# Designing a nanobody against a Sutterellaceae rubredoxin

The target is rubredoxin from Sutterellaceae: MSGMMTNDPLSVLKTLEASRIKPETRMQCKVCGFVYDPAEGCEEWQVPPGTPFAEIPDNYDCPACGCPHHSFIVLDDDEEV

The starting nanobody, numbered sequentially along its chain: DVQLQASGGGSVQAGGSLRLSCVASQNFKSRDAMGWYRQVPGSQRERVALISSLGIIYAGSVEGRFTISRDNAKNSIYLQMNNLKPEDSAVYYCRAIRSRSYWGQGTQVTVSS

All structures and binding effects here are predictions drawn from modelled interfaces, not measurements.

## Trial 1

S53R/L54R puts two arginines into the binder's CDR2. The starting design, our first incumbent, has no reliable pose, so I can't say what the old residues touch. The change does not appreciably alter predicted affinity. The pose stays uncertain, and we keep the starting sequence.

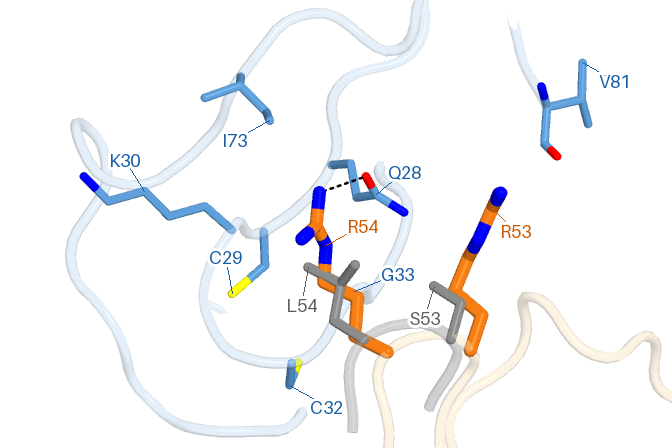
S53R/L54R near target Gln28, Lys30, Cys32 and Gly33, with old side chains gray, new ones orange and target residues blue. Throughout, dashed lines are the polar contacts of just the one model drawn; the description keeps to bonds found in a majority of the models.

## Trial 2

S52I/I97N makes CDR2 greasier and CDR3 more polar, again at positions with no known partners. The modelled hold on the target is looser. Without a trustworthy pose on either side, there are no contacts to explain why.

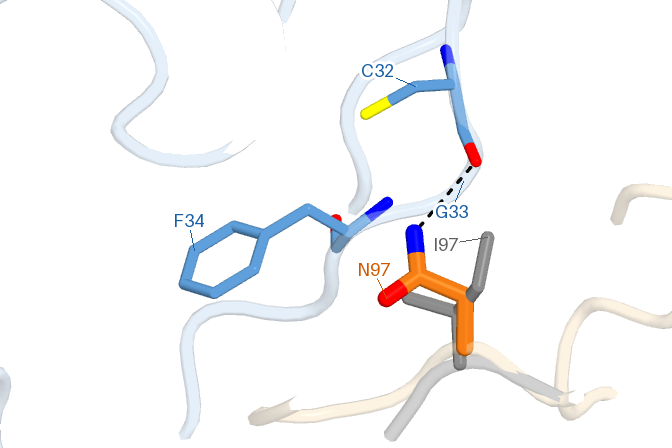
I97N near target Cys32, Gly33 and Phe34, with the old binder laid onto the new pose.

## Trial 3

I97R/R100K trades a hydrophobic CDR3 residue for a charged one and swaps one base for another nearby. Neither old residue can yet be placed on the target. The way I see it, this is a predicted loss for binding. The pose remains unsettled, though this loss and the last share a polar replacement for Ile97.

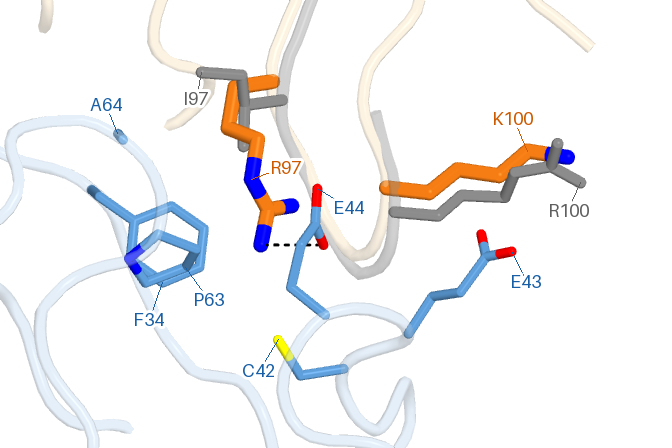
I97R/R100K near target Phe34, Glu43, Glu44 and Ala64.

## Trial 4

S30K/A33V enlarges two small CDR1 residues, neither with an established contact. Honestly, the mutant looks like an improvement in the model, and it becomes the incumbent.

Now we have a credible pose. The binder's Val33 packs against target Phe34 and Ala64, while its Lys30 grazes target Val81. Valine may fill a hydrophobic space that alanine could not, and lysine may suit the acidic tail, but I can't divide the credit.

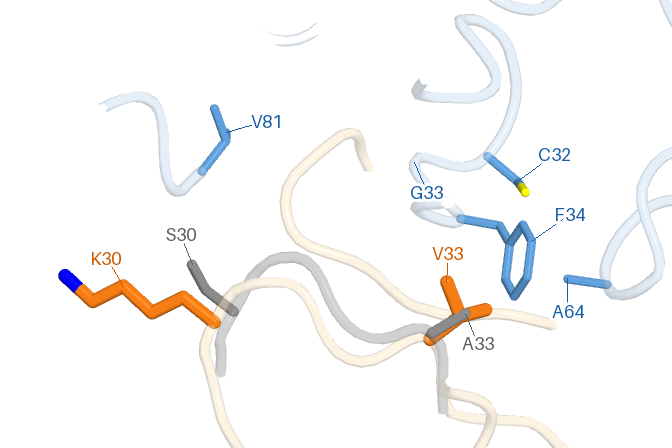
S30K/A33V near target Phe34, Ala64 and Val81.

## Trial 5

S52W replaces a CDR2 serine that hydrogen-bonds to the backbone of target Cys32. The verdict is sharply reduced predicted binding. The complex no longer has a dependable pose. Tryptophan removes the hydroxyl and probably cannot fit where a serine sits so close to the target's main chain.

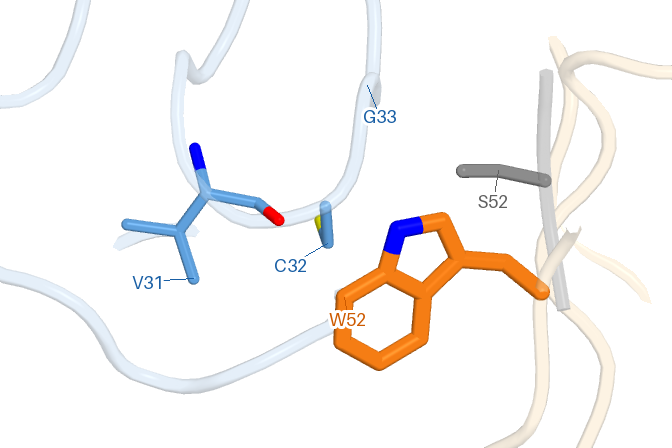
S52W near target Val31, Cys32 and Gly33.

## Trial 6

S99L/S101L changes two CDR3 serines. Ser99 rests on target Glu40 and shares a main-chain hydrogen bond with Glu43, while Ser101 hydrogen-bonds to target Glu44. I would class this mutant as strongly affinity-reducing in the prediction. The pose becomes uncertain, plausibly because leucines crowd these carboxylates without offering them a side-chain hydrogen bond.

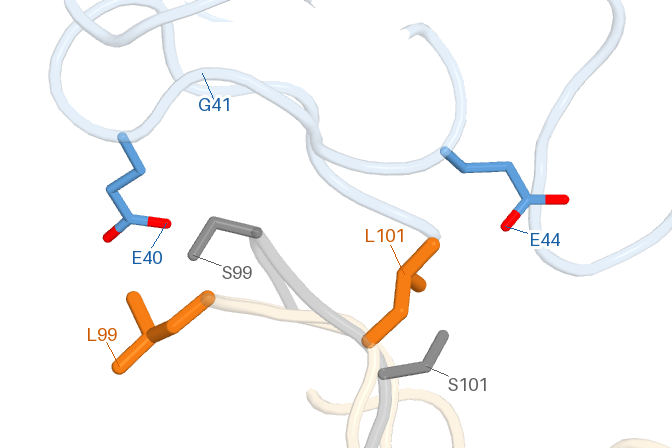
S99L/S101L near target Glu40, Gly41 and Glu44.

## Trial 7

L50I/R100G alters CDR2's Leu50, which packs on target Ala64 and Cys65, and CDR3's Arg100, which lies against target Glu43 in a salt bridge. The change decreases predicted affinity.

Ile50 keeps Cys65 but loses Ala64, Gly100 hardly reaches Glu43, and the binder's Arg31 stops packing on target Val35. Either the missing charge pair or the poorer packing could be responsible.

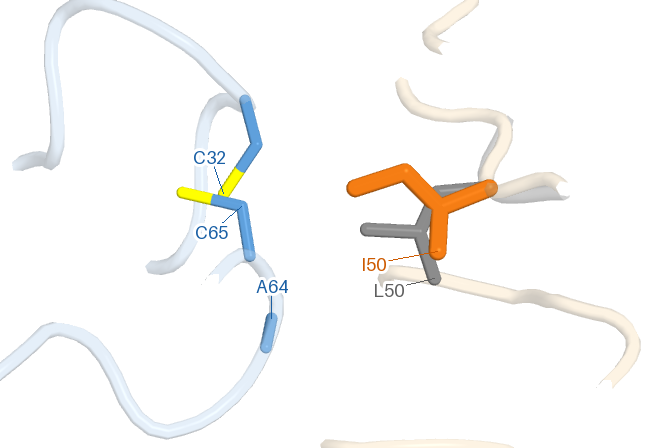
L50I near target Cys32, Ala64 and Cys65.

## Trial 8

K30L/V33F revisits CDR1, where Lys30 brushes target Val81 and Val33 sits on target Phe34 and Ala64. The computed hold is much looser. No convincing pose remains. I suspect phenylalanine is too large for valine's space, although the lysine's charge disappears at the same time.

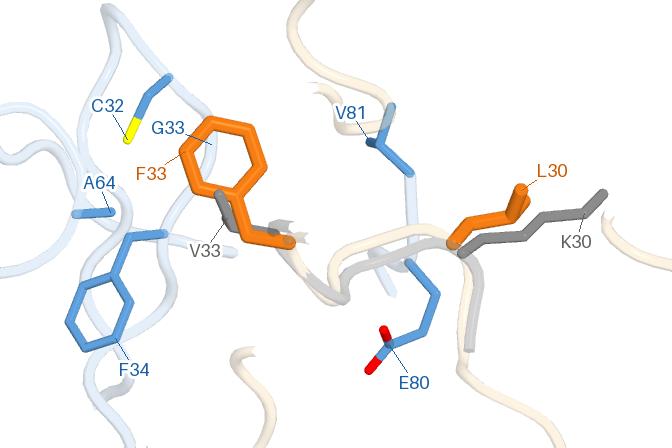
K30L/V33F near target Phe34, Ala64, Glu80 and Val81, with the variant laid onto the earlier design's pose.

## Trial 9

I57L shifts the branch point of a CDR2 side chain that packs on target Val31 and Cys32. To my eye, it is a non-event for predicted binding. Leucine covers the same residues, so this patch seems to accept either shape. The incumbent keeps its isoleucine.

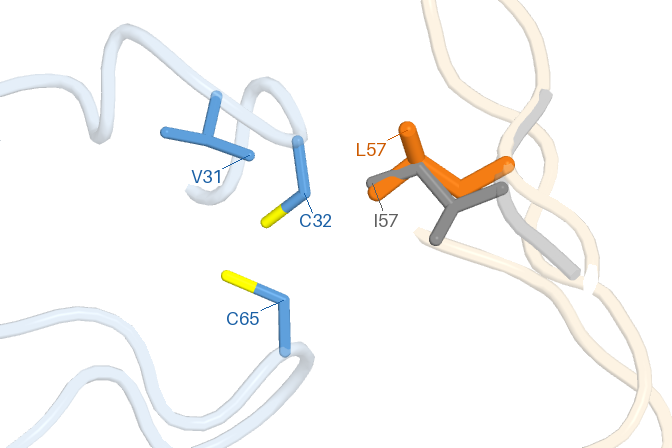
I57L near target Val31, Cys32 and Cys65.

## Trial 10

R95K keeps the charge of a CDR3 arginine that forms a salt bridge with target Glu44 and hydrogen-bonds to the backbone of Pro63. In the model, this looks like a step backward.

Lys95 makes only glancing contact with those partners, and the binder's Arg31 loses its packing on target Val35. Charge alone seems insufficient: arginine's longer reach and broad guanidinium probably let it serve a carboxylate and a carbonyl together.

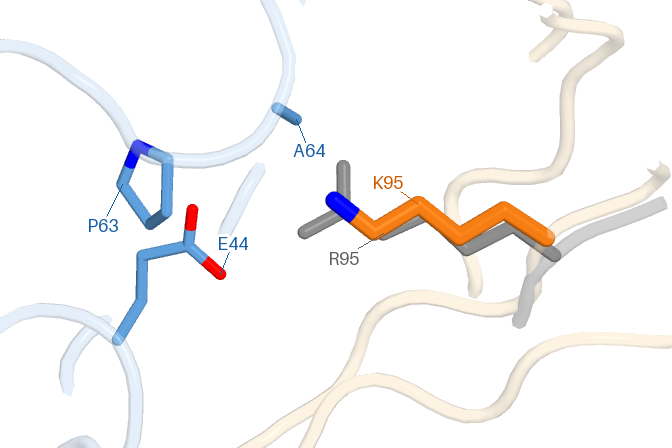
R95K near target Glu44, Pro63 and Ala64.

## Trial 11

L50R/R98Y replaces the leucine lying on target Ala64 and Cys65, along with a CDR3 arginine that only skims target Phe34. The verdict from the model is greatly reduced binding. The pose is no longer reliable. Forcing a charge into Leu50's nonpolar contact is my main suspect, but the tyrosine is never tested alone.

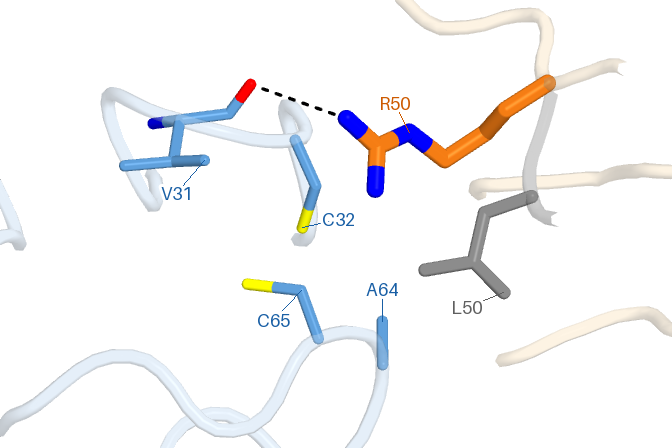
L50R near target Cys32, Ala64 and Cys65.

## Trial 12

I97L reshapes the CDR3 residue that packs on target Phe34 and Ala64. This mutation classes as affinity-enhancing in the prediction, and we carry it forward.

Leu97 keeps those contacts and also reaches target Pro63, while the backbone of the binder's Ser101 gains a hydrogen bond to target Glu44. Branching farther from the main chain apparently fits this hydrophobic surface better, which would also be consistent with the losses when asparagine or arginine sat here.

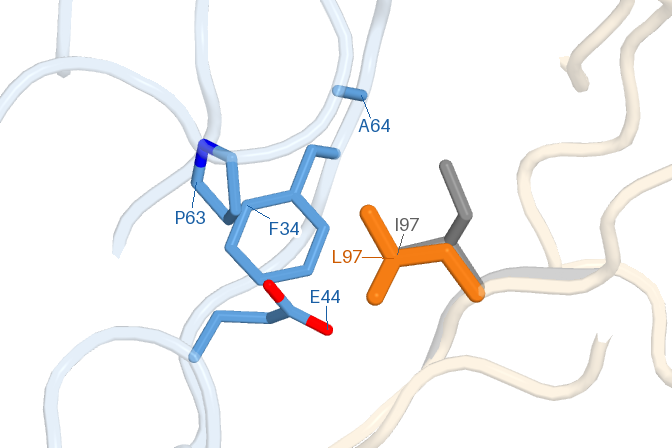
I97L near target Phe34, Glu44, Pro63 and Ala64.

## Trial 13

L54S/R95L removes a CDR2 leucine that packs on the target's Lys30, Cys32 and Gly33, and the arginine that links target Glu44 and Pro63. The change greatly decreases predicted affinity. The model cannot place the binder with confidence. Since even lysine falls short at position 95, leucine probably does too, and Ser54 may compound the damage by giving up packing.

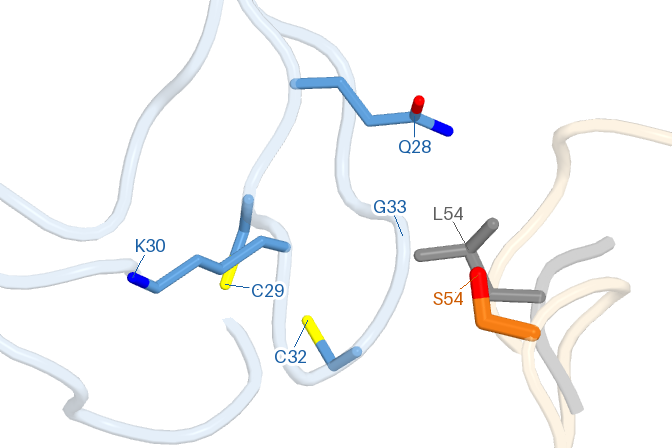
L54S near the target's Lys30, Cys32 and Gly33.

## Trial 14

S53Y/G55A adds bulk to CDR2, where Ser53 just grazes target Gln28 and Gly55 has no consistent partner. The predicted hold is tighter, making this the incumbent.

Tyr53 hydrogen-bonds to Gln28, and Ala55 lightly touches target Val31 and Cys32. There are costs: the binder's Tyr37 loses a hydrogen bond to the target's Ala64 backbone, Leu54 leaves target Cys32, and Ser101 gives up its backbone bond to target Glu44. Tyrosine's reach may help, or alanine may stiffen the loop, but the contacts alone don't explain the net gain.

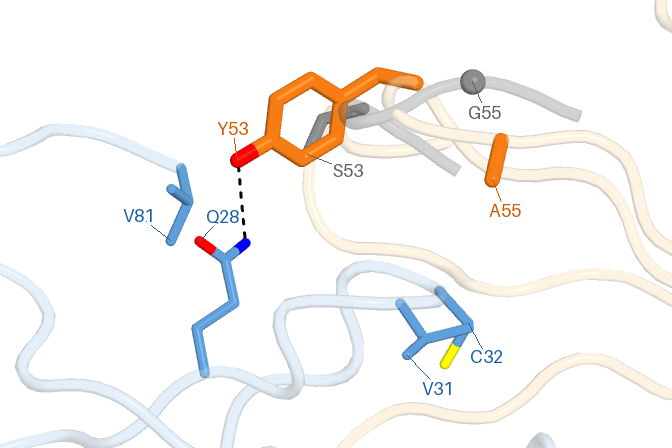
S53Y/G55A near target Gln28, Val31 and Cys32.

## Trial 15

L54W enlarges a CDR2 leucine that now packs only on target Gly33. I read this as a predicted gain for binding, and it joins the incumbent.

Trp54 spreads across target Gln28, Gly33 and Val81. The binder's Lys30 also gains a salt bridge to target Glu79, and Ala55 settles on target Cys32. Glycine leaves an open surface that a broad, flat indole can cover, which likely accounts for the benefit.

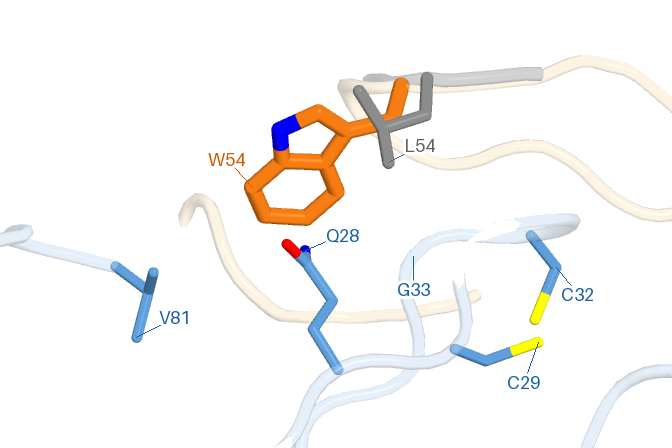
L54W near target Gln28, Gly33 and Val81.

## Trial 16

R31W replaces a CDR1 arginine that hydrogen-bonds to the backbone of target Val35, forms a salt bridge with Glu40 and packs on Val81. Frankly, the modelled mutant looks like a step backward.

Trp31 packs on target Gln28, Val35 and Leu75, but arginine's polar bonds are gone. The binder's Trp54 leaves Val81 for the target's Lys30 and Cys32, and the binder's own Lys30 lets go of target Glu80 and Val81. The new packing apparently cannot repay the lost charge pair and weaker grip on the tail.

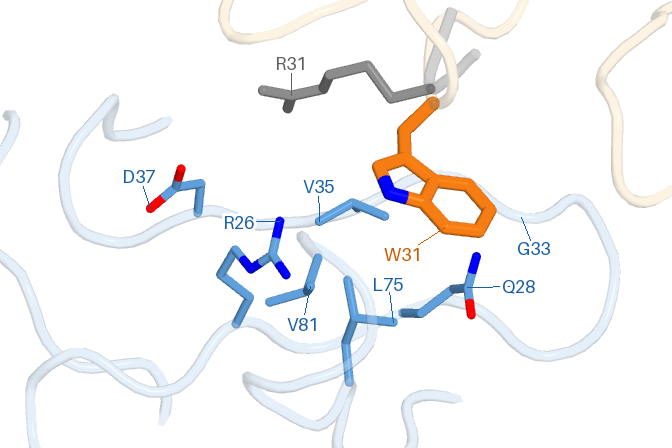
R31W near target Gln28, Val35, Leu75 and Val81.

## Trial 17

R98H/S99T changes neighbours in CDR3. Arg98 skims target Phe34, while Ser99 rests on target Glu40 and bonds to Glu43 through the main chain. The verdict is essentially unchanged predicted binding, so the incumbent stays.

His98 hydrogen-bonds to Glu40, and Thr99 keeps serine's contacts while adding a main-chain bond to target Glu44. The binder's Tyr53 picks up target Gln28 and Val81, and Trp54 bonds to the backbone of the target's Lys30. However, the binder's Lys30 loses target Glu79, and both it and Trp54 leave Val81. Gains and losses seem to cancel.

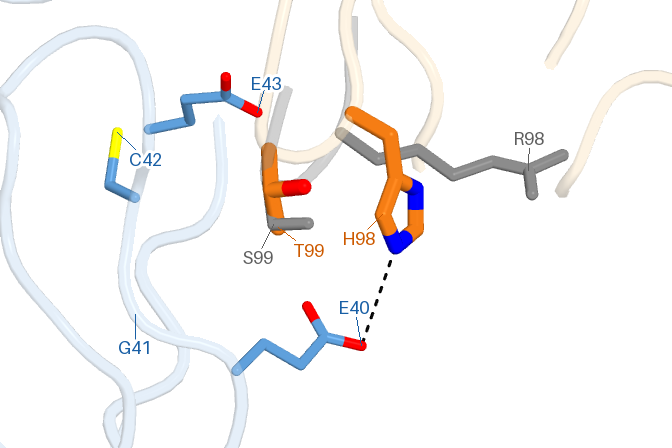
R98H/S99T near target Glu40, Gly41 and Glu43.

## Trial 18

V33F/W54Y enlarges the valine on target Phe34 and Ala64 and shrinks the tryptophan spanning target Gln28, Gly33 and Val81. This mutant belongs in the strongly affinity-reducing class, by prediction.

Phe33 keeps valine's partners and adds target Cys32, but Tyr54 merely brushes target Glu80. The binder's Lys30 exchanges its previous tail contacts for a salt bridge with Glu80, and Arg31 picks up target Gln28 and Glu79. Lost tryptophan packing is a plausible cause, and so is crowding by Phe33, which appears in another large loss but never alone.

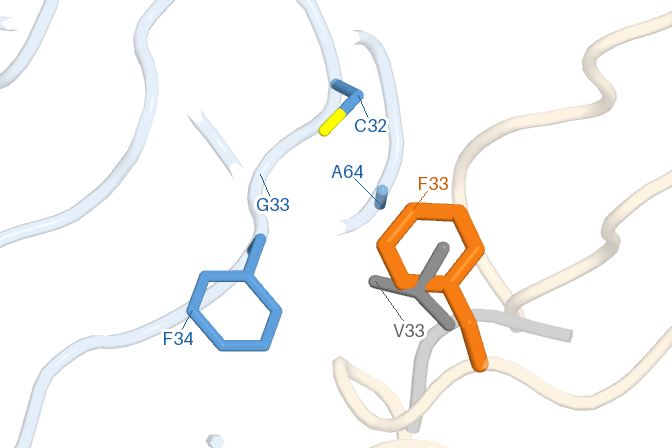
V33F near target Cys32, Gly33, Phe34 and Ala64.

## The final design and what the target wants

The best design comes from trial 15, carries S30K/A33V/S53Y/L54W/G55A/I97L, and is predicted to bind far better than the start: DVQLQASGGGSVQAGGSLRLSCVASQNFKKRDVMGWYRQVPGSQRERVALISYWAIIYAGSVEGRFTISRDNAKNSIYLQMNNLKPEDSAVYYCRALRSRSYWGQGTQVTVSS

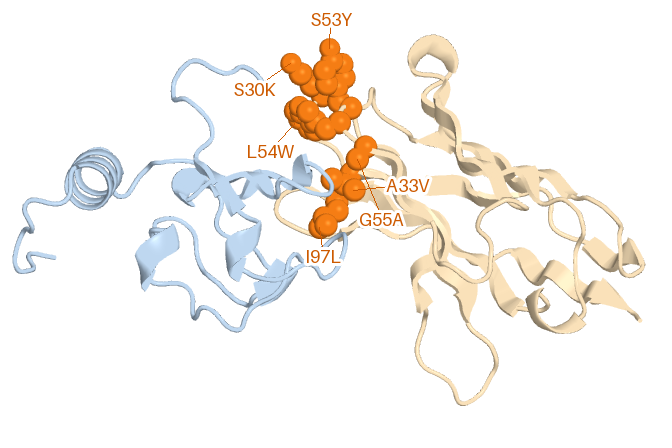
The whole final complex, with the target pale blue, the binder pale orange and side chains that differ from the start as orange spheres.

The predictions favor a closely fitted hydrophobic centre. The binder's Val33 and Leu97 cover target Phe34 and Ala64, and Leu50 lies on Ala64 and Cys65, whose backbones also accept hydrogen bonds from framework Arg47. In CDR2, they favor a small hydroxyl at 52 for the target's Cys32 backbone, tryptophan at 54 over Gly33, and isoleucine or leucine at 57. Tyr53 and Ala55 help as a pair, although Tyr53 has no steady contact in the final model.

Around that centre, the models favor basic and small polar residues facing the target's glutamates: Lys30 for Glu79, Arg31 for Glu40, Arg95 and Ser101 for Glu44, Arg100 for Glu43, and serine or perhaps threonine at 99. They disfavor tryptophan at 31 or 52, and even lysine at 95. With less certainty, because these come from paired mutations, they also argue against phenylalanine at 33, polar or charged residues at 50 and 97, smaller side chains at 54, glycine at 100, and leucines at 99 and 101.